# Side-chain changes in a minibinder against a sigma-70 ECF-like domain

A histidine sits amid the helical site examined here, with tyrosines, a leucine and several glutamates around it. The target is a bacterial RNA polymerase sigma-70 ECF-like HTH domain-containing protein, and the binder is a 65-residue minibinder. All structures and binding effects described here are model predictions, and experiments might show something different.

Target sequence: MSDVTELLLRWNSGDELARASLIEHIYSELNTIAARHLANERHEVELQPNSLVHEAYLKLIDMNRINWQGRAHFLAIAAKVMRDILVDKARQRNAAKRDGGQRITLTGIPVAMDNPPTDALMIHNALEQLAEIDPDRAQLVELRFFGGLTIEETAVVMKSSPATVKRNWDIARGWLYRALKQRDST

Starting binder sequence: SAEEEFAREVRRLRKRKPADATLAEFMAAAARLMARLEARGYRFDFEIKRAMMDEAYRVFKEPPQ

A model of the two together, with the target as the first chain:
Amino acid sequence: MSDVTELLLRWNSGDELARASLIEHIYSELNTIAARHLANERHEVELQPNSLVHEAYLKLIDMNRINWQGRAHFLAIAAKVMRDILVDKARQRNAAKRDGGQRITLTGIPVAMDNPPTDALMIHNALEQLAEIDPDRAQLVELRFFGGLTIEETAVVMKSSPATVKRNWDIARGWLYRALKQRDST
Amino acid sequence: SAEEEFAREVRRLRKRKPADATLAEFMAAAARLMARLEARGYRFDFEIKRAMMDEAYRVFKEPPQ
Repeated sequence: MSDVTELLLRWNSGDELARASLIEHIYSELNTIAARHLANERHEVELQPNSLVHEAYLKLIDMNRINWQGRAHFLAIAAKVMRDILVDKARQRNAAKRDGGQRITLTGIPVAMDNPPTDALMIHNALEQLAEIDPDRAQLVELRFFGGLTIEETAVVMKSSPATVKRNWDIARGWLYRALKQRDST
Repeated sequence: SAEEEFAREVRRLRKRKPADATLAEFMAAAARLMARLEARGYRFDFEIKRAMMDEAYRVFKEPPQ
């Protein structure tokens, strides 16, 4: 059992010292997850990786006694929280452009889009569409691509076999690559 | 103010930290300091807490002297 897993289980039991100790052990993991999310943005994001980590940490602490099942479960939730933060920031940025500046309309679409795509928002929308068709595959993308969970860790979270995860990951990765390449074409 | 007290204490933590202290160790000490201030009755909204954590990170990254 990893030190992080033990601390998470003690946090479930109300051990506030375990909670206070968690930031030391998981900070590098959260930085890695944040870096993965930010590396997928084609445009400069105003949010620094460490600020994303701090925001995610505070949101996770405020979740009030999630029944943590171990490190892999924590990383899965952290990856989701970070994606949601980036989506919210992208939506706020797009709304501010509409409200705070003159619309620049070359064709009425690329610059004047009321909801112009960012990479985080495009990925979020693509994952929502995938989840409507294949929720397990959408979860797999979240865990593997954004959370950085290994095949074995992913299999534990999804209650599946490593062989099944590996095969489905090859398919899901192809889908994600095509979705991301589509953003480059527009 | 409580934010000013936090900033002073964070700089004291930085001055006293061992030379080999990691970022994670420092940020954990800063988080415990924030919790102690809350236990004393200070109330921080989410954005203030995030800014306090960002400040602790900035203080850790400052070059020595």

The binder meets the target with its second and third helices. Each variant is built on the best design so far, called the template, and is compared with it. Changes always refer to the binder. The two chains share many position numbers, so target residues are marked as such.

## Tyr57 to Phe

Binder Tyr57, in helix 3, lies against target Asn50 and His54 and hydrogen-bonds to that asparagine. Changing it to Phe is expected to make no real difference, and the template stays.

The ring keeps both neighbors but loses the hydrogen bond, suggesting that the hydroxyl adds little. Elsewhere, binder Ala28 meets target Glu24, and the salt bridge between binder Arg50 and target Glu55 disappears.

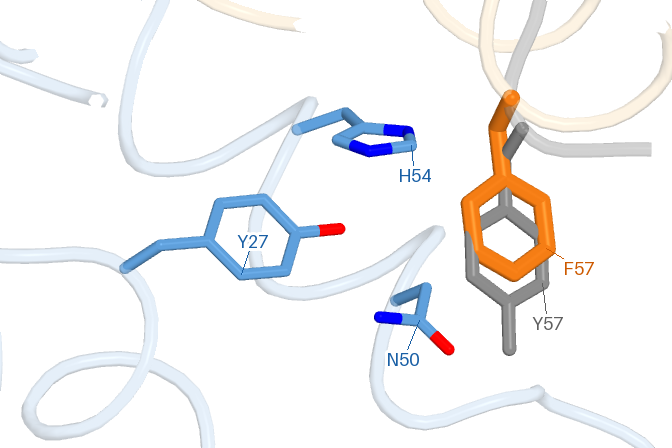
Tyr57 to Phe near target Tyr27, Asn50 and His54, with the old side chain in gray, the new one in orange and target residues in blue. Here and below, any dashes link polar atoms that lie close in one sampled model; the description keeps to bonds found in a majority of the models.

## Lys49 to Asn and Asp54 to Glu

Both positions are in helix 3, where Lys49 rests on target Leu58 and Asp54 hydrogen-bonds to target Ser51 and His54. Together, Lys49 to Asn and Asp54 to Glu are expected to hurt greatly.

The model finds no reliable placement for this binder. Asn has less hydrocarbon to offer the leucine, and the longer Glu may overshoot the hydrogen-bond partners. Either could be responsible.

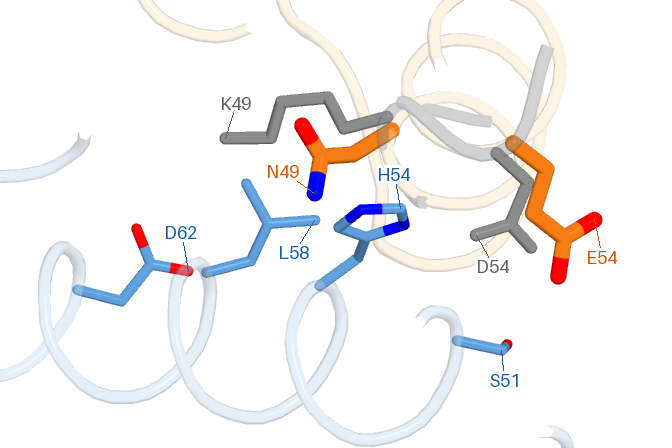
Asp54 to Glu and Lys49 to Asn, overlaid on the template's pose near target Ser51, His54 and Leu58.

## Leu23 to Phe, Ala24 to Gly and Arg32 to Gln

In helix 2, Leu23 contacts target Tyr27, Ala24 contacts target Glu24, and Arg32 grazes target Ala20. Replacing them with Phe, Gly and Gln, respectively, is expected to hurt.

The binding geometry becomes uncertain. Phe may be too bulky beside the target tyrosine, but the effects of the three changes cannot be separated.

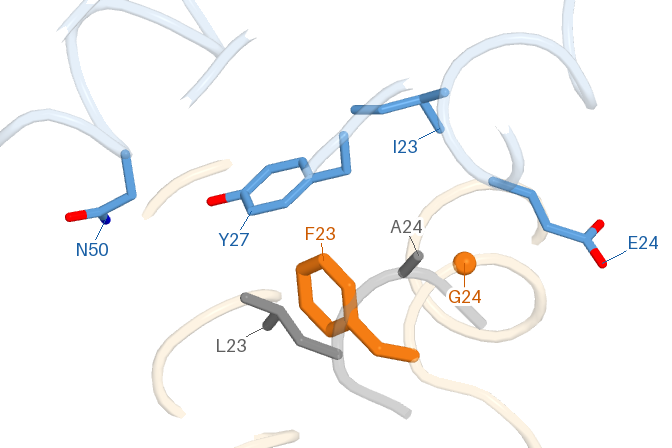
Ala24 to Gly and Leu23 to Phe near target Ile23, Glu24 and Tyr27.

## Arg50 to Lys and Asp54 to Leu

Arg50, in helix 3, lies along target Glu55 and forms a salt bridge with it. One turn away, Asp54 bonds to target Ser51 and His54. With Arg50 to Lys and Asp54 to Leu, the variant is expected to suffer heavily.

No dependable pose emerges. Lys preserves the charge but not the broad guanidinium group, and a Leu side chain cannot hydrogen-bond, so both polar contacts may be compromised.

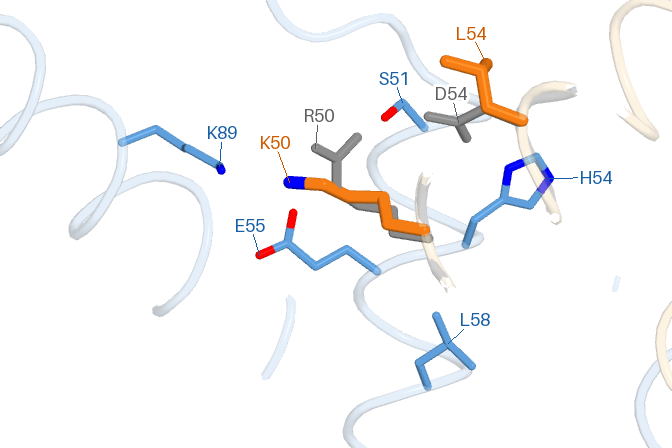
Arg50 to Lys and Asp54 to Leu, overlaid on the template's pose near target Ser51, His54 and Glu55.

## Ala24 to Ile and Lys49 to Met

Ala24 sits against target Glu24, and Lys49 against target Leu58. Ala24 to Ile with Lys49 to Met is expected to hurt badly.

The model cannot settle on a complex. Met resembles the hydrocarbon stem of Lys, so crowding by the branched Ile is a plausible cause, although the lost charge may also matter.

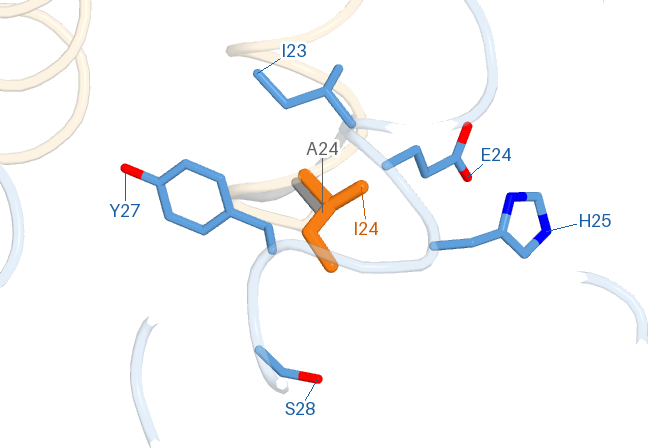
Ala24 to Ile, overlaid on the template's pose near target Ile23, Glu24 and Tyr27.

## Ala24 to Gly and Glu25 to Gln

Binder Ala24 and Glu25 both touch target Glu24, an arrangement that brings negative charges close together. Ala24 to Gly and Glu25 to Gln are jointly expected to help, and this variant becomes the template.

Gln25 keeps the contact without the charge, which probably relieves repulsion. Gly24 only brushes target Ile23, Glu24 and Tyr27, while binder Ala28 now reaches target Glu24. The glycine may allow a closer approach, but it also appeared in an unfavorable variant, and neither change is tested alone.

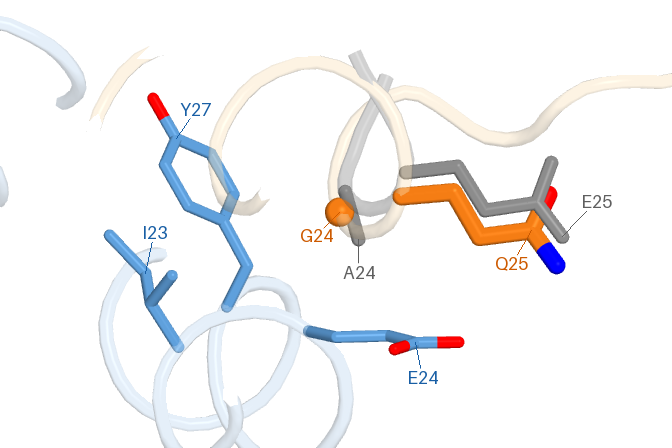
Ala24 to Gly and Glu25 to Gln near target Ile23, Glu24 and Tyr27.

## Phe46 to Leu and Arg50 to Gly

Phe46, in helix 3, spans target Glu55, Leu58 and Lys59, and Arg50 also leans on that glutamate. A large penalty is expected when Phe46 to Leu is combined with Arg50 to Gly.

The binder has no well-defined position. Both changes remove material from the same patch, and glycine may additionally loosen the helix.

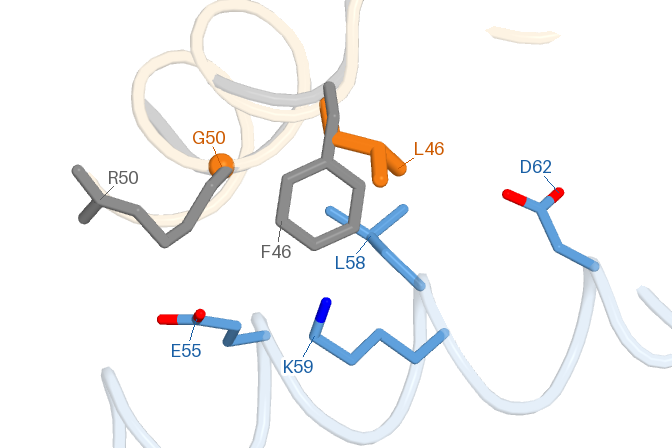
Phe46 to Leu and Arg50 to Gly, overlaid on the template's pose near target Glu55, Leu58 and Lys59.

## Phe46 to Arg and Lys49 to Phe

Phe46 and Lys49 share target Leu58, with the ring also covering target Glu55 and Lys59. Phe46 to Arg and Lys49 to Phe are expected to hurt severely.

Both new residues still touch the leucine. Arg46 gains a salt bridge to target Asp62 but leaves target Glu55 and Lys59. Binder Met53 loses target Tyr57, binder Tyr57 loses its hydrogen bond, and binder Ala31 picks up target Ala20. The new charge pair apparently cannot make up for the disturbed packing.

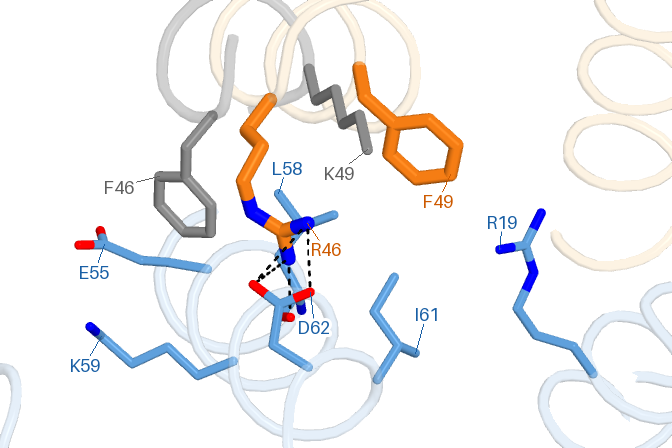
Phe46 to Arg and Lys49 to Phe near target Glu55, Leu58, Lys59 and Asp62.

## Arg50 to Tyr and Asp54 to Pro

Arg50 faces target Glu55, and Asp54 faces target Ser51 and His54. Changing the former to Tyr and the latter to Pro is expected to hurt greatly.

The predicted placement is unreliable. Both charged groups are gone, and proline, which lacks a backbone amide hydrogen, probably distorts helix 3.

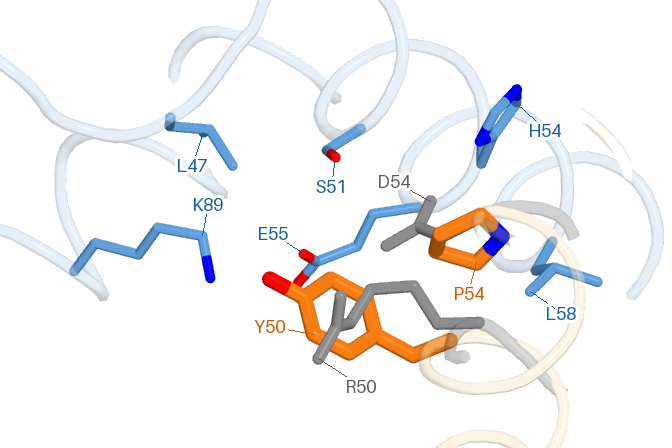
Arg50 to Tyr and Asp54 to Pro, overlaid on the template's pose near target Ser51, His54 and Glu55.

## Leu23 to Asp, Phe46 to Tyr and Tyr57 to Leu

Leu23 touches target Tyr27, Phe46 covers target Glu55, Leu58 and Lys59, and binder Tyr57 meets target Asn50 and His54. The combination of Leu23 to Asp, Phe46 to Tyr and Tyr57 to Leu is expected to hurt.

Each replacement keeps its packing partners. Tyr46 adds a hydrogen bond to the backbone of target Glu55, while Leu57 cannot bond to target Asn50. The penalty may come from placing a carboxylate against an aromatic ring or from losing the ring at position 57.

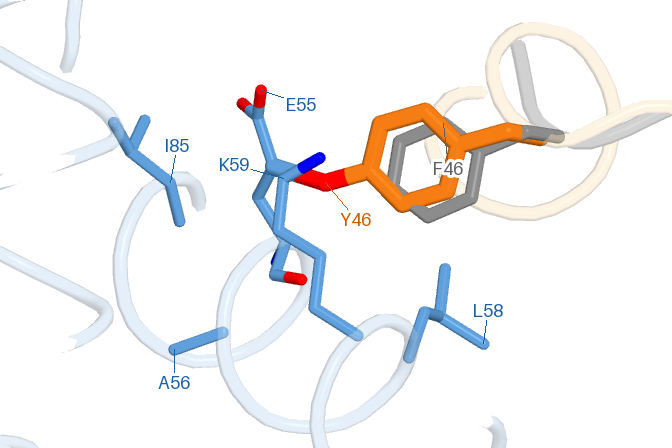
Phe46 to Tyr near target Glu55, Leu58 and Lys59.

## Met27 to His, Met53 to Tyr and Asp54 to Ser

All three residues contact target His54. Met27, in helix 2, also touches target Tyr27, while in helix 3 Met53 touches target Tyr57 and Asp54 bonds to target Ser51. Met27 to His, Met53 to Tyr and Asp54 to Ser are together expected to hurt.

The binder shifts on the target. His27 hydrogen-bonds to target His54 and meets target Ile23 and Tyr57, Tyr53 lies on target Leu58 and Ile61, and Ser54 makes only glancing contact. Helix 2 finds new neighbors, but Gln25 leaves target Glu24, and Phe46 slips off target Glu55 and Leu58. The rearranged interface seems a poorer fit overall.

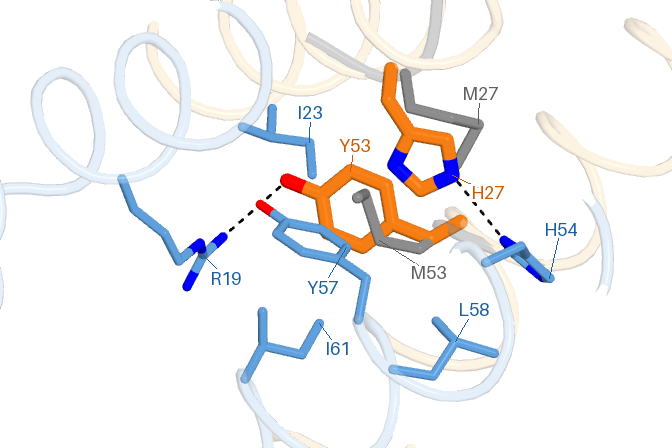
Met53 to Tyr and Met27 to His near target Ile23, His54, Tyr57 and Leu58, with the old binder overlaid on the new pose.

## Gly24 to Ala, Gln25 to Glu and Asp54 to Arg

Gly24 and Gln25 lie by target Glu24, and Asp54 bonds to target Ser51 and His54. This variant combines Gly24 to Ala, Gln25 to Glu and Asp54 to Arg. It is expected to fare far worse than the template.

No convincing complex forms in the model. The first two changes simply restore the starting sequence, which does have a defined pose, so the loss of pose points to Arg54. A long, positive side chain probably cannot fit where the short aspartate accepts hydrogen bonds.

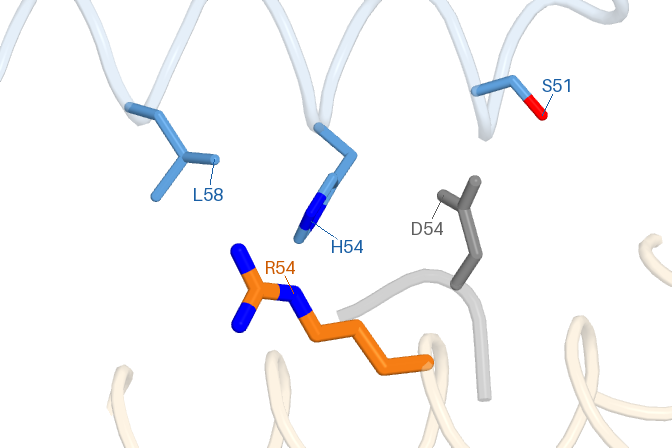
Asp54 to Arg near target Ser51, His54 and Leu58.

## Lys17 to Met, Ala35 to Glu and Met53 to Leu

Lys17, in a loop, and Ala35, in helix 2, have no persistent target contact. Met53 rests on target His54 and Tyr57. Lys17 to Met, Ala35 to Glu and Met53 to Leu are expected to help, and all three pass into the template.

Glu35 forms a salt bridge with target Arg19. Leu53 keeps target His54 and exchanges target Tyr57 for Leu58, while Met17 stays off the interface. The added charge pair and the leucine packing are both plausible contributors.

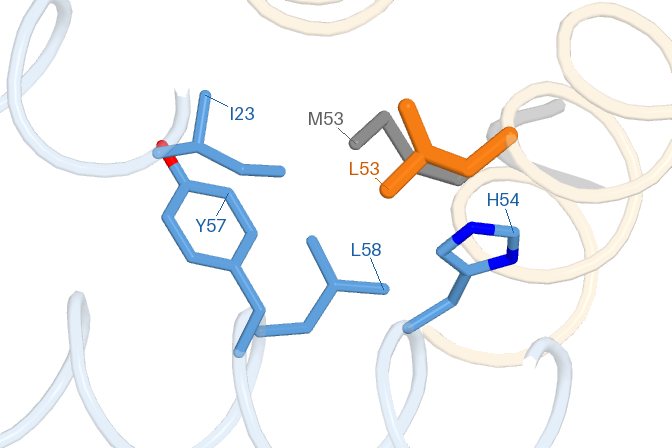
Met53 to Leu near target His54, Tyr57 and Leu58.

## Arg50 to Asn

In the current template, Arg50 lies against target Glu55 without a steady salt bridge. Changing it to Asn is expected to hurt greatly.

Asn50 still touches the glutamate, so the contacts do not explain the size of the effect. Arginine's reach or positive charge may matter even without a fixed ion pair. This single change also suggests that losing Arg50 contributed to the earlier penalties involving it.

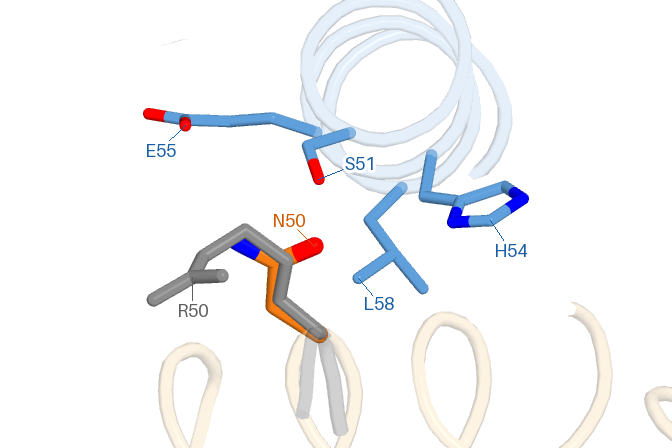
Arg50 to Asn near target Ser51, His54, Glu55 and Leu58.

## Ala31 to Ile

Ala31, in helix 2, makes no consistent contact with the target. Its change to Ile is expected to help, and the variant becomes the template.

Ile31 reaches target Ala20, Ile23 and Tyr57, and neighboring binder Arg32 gains a hydrogen bond to target Ser21. The larger side chain probably fills a hydrophobic hollow that alanine leaves open.

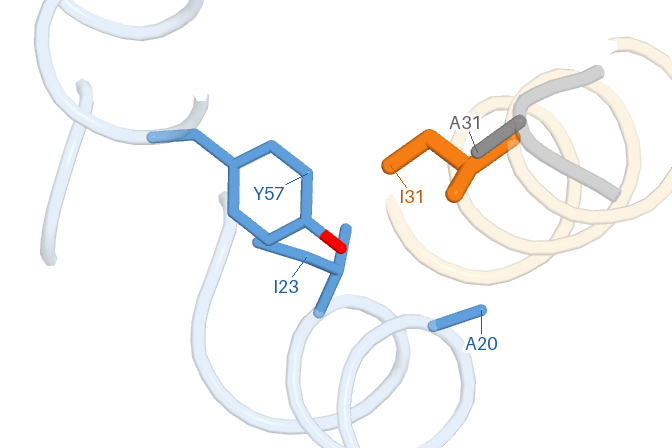
Ala31 to Ile near target Ala20, Ile23 and Tyr57.

## Ala19 to Pro, Arg40 to Glu and Ile48 to Glu

Ala19 in the loop, Arg40 in helix 2 and Ile48 in helix 3 all lack lasting target contacts. Changing them to Pro, Glu and Glu, respectively, is expected to be roughly neutral, and the template is retained.

The replacements also stay clear of the target, which likely explains the tolerance.

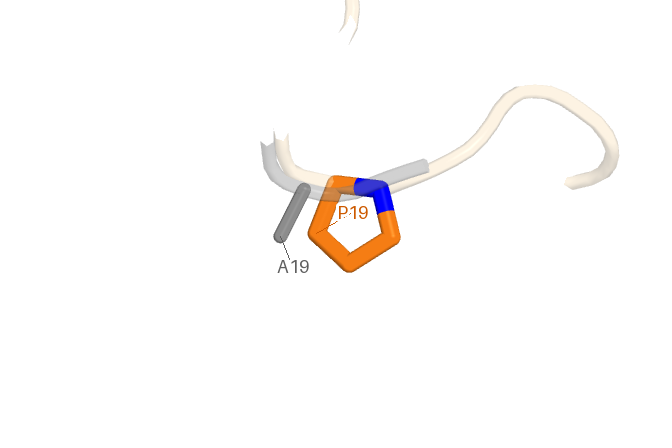
Ala19 to Pro, with no target residue close enough to be drawn.

## Arg40 to Glu and Arg58 to Glu

Neither binder Arg40, in helix 2, nor binder Arg58, in helix 3, engages the target steadily. Changing both to Glu is expected to leave binding much as it is, so neither is carried forward.

The glutamates find no target partners. Charge reversal appears to matter little at these positions.

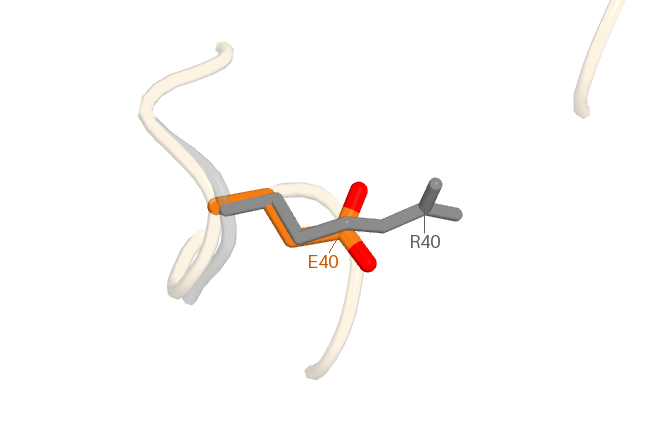
Arg40 to Glu, with no target residue close enough to be drawn.

## The resulting design

The best design is the template obtained with Ala31 to Ile. It also carries Lys17 to Met, Ala24 to Gly, Glu25 to Gln, Ala35 to Glu and Met53 to Leu. Its predicted binding is far better than that of the starting design, and its interface is modelled with confidence, including a salt bridge from binder Arg50 to target Glu55.

Final binder sequence: SAEEEFAREVRRLRKRMPADATLGQFMAAAIRLMERLEARGYRFDFEIKRAMLDEAYRVFKEPPQ

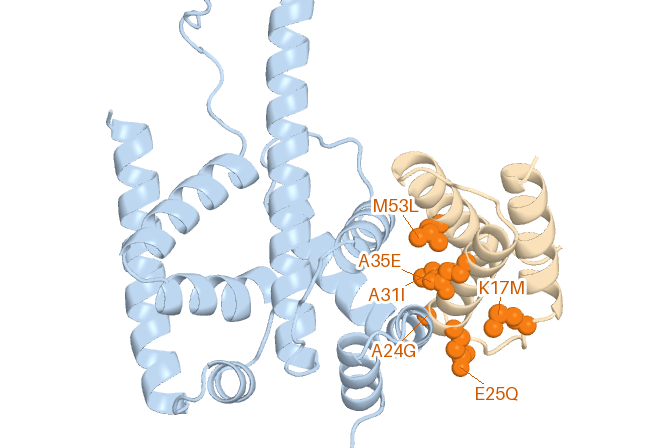
The whole final complex, with the target in pale blue, the binder in pale orange and side chains that differ from the start as orange spheres.

## What the predictions favor

On binder helix 3, the predictions favor an arginine at position 50 beside target Glu55 and an aspartate at 54 to bond with target Ser51 and His54. Phe46, Lys49 and Leu53 cover target Leu58, although their individual contributions are unresolved. At position 57, either Tyr or Phe serves against target Asn50 and His54.

On helix 2, they favor a branched hydrophobic residue at position 31 for the patch of target Ala20, Ile23 and Tyr57, with Leu23 and Met27 kept against target Tyr27. A very small residue at 24 and a neutral one at 25 suit the surroundings of target Glu24. An acid at 35 pairs with target Arg19, and Arg32 can reach target Ser21. Support for positions 24, 25, 35 and 53 comes from combined changes.

The predictions argue most directly against replacing Arg50 or Asp54, and more tentatively against bulk at position 24 or negative charge near target Glu24. A new salt bridge or hydrogen bond is not expected to help reliably when the surrounding packing suffers, and the changes tried at positions 19, 40, 48 and 58, away from the interface, offer no predicted gain.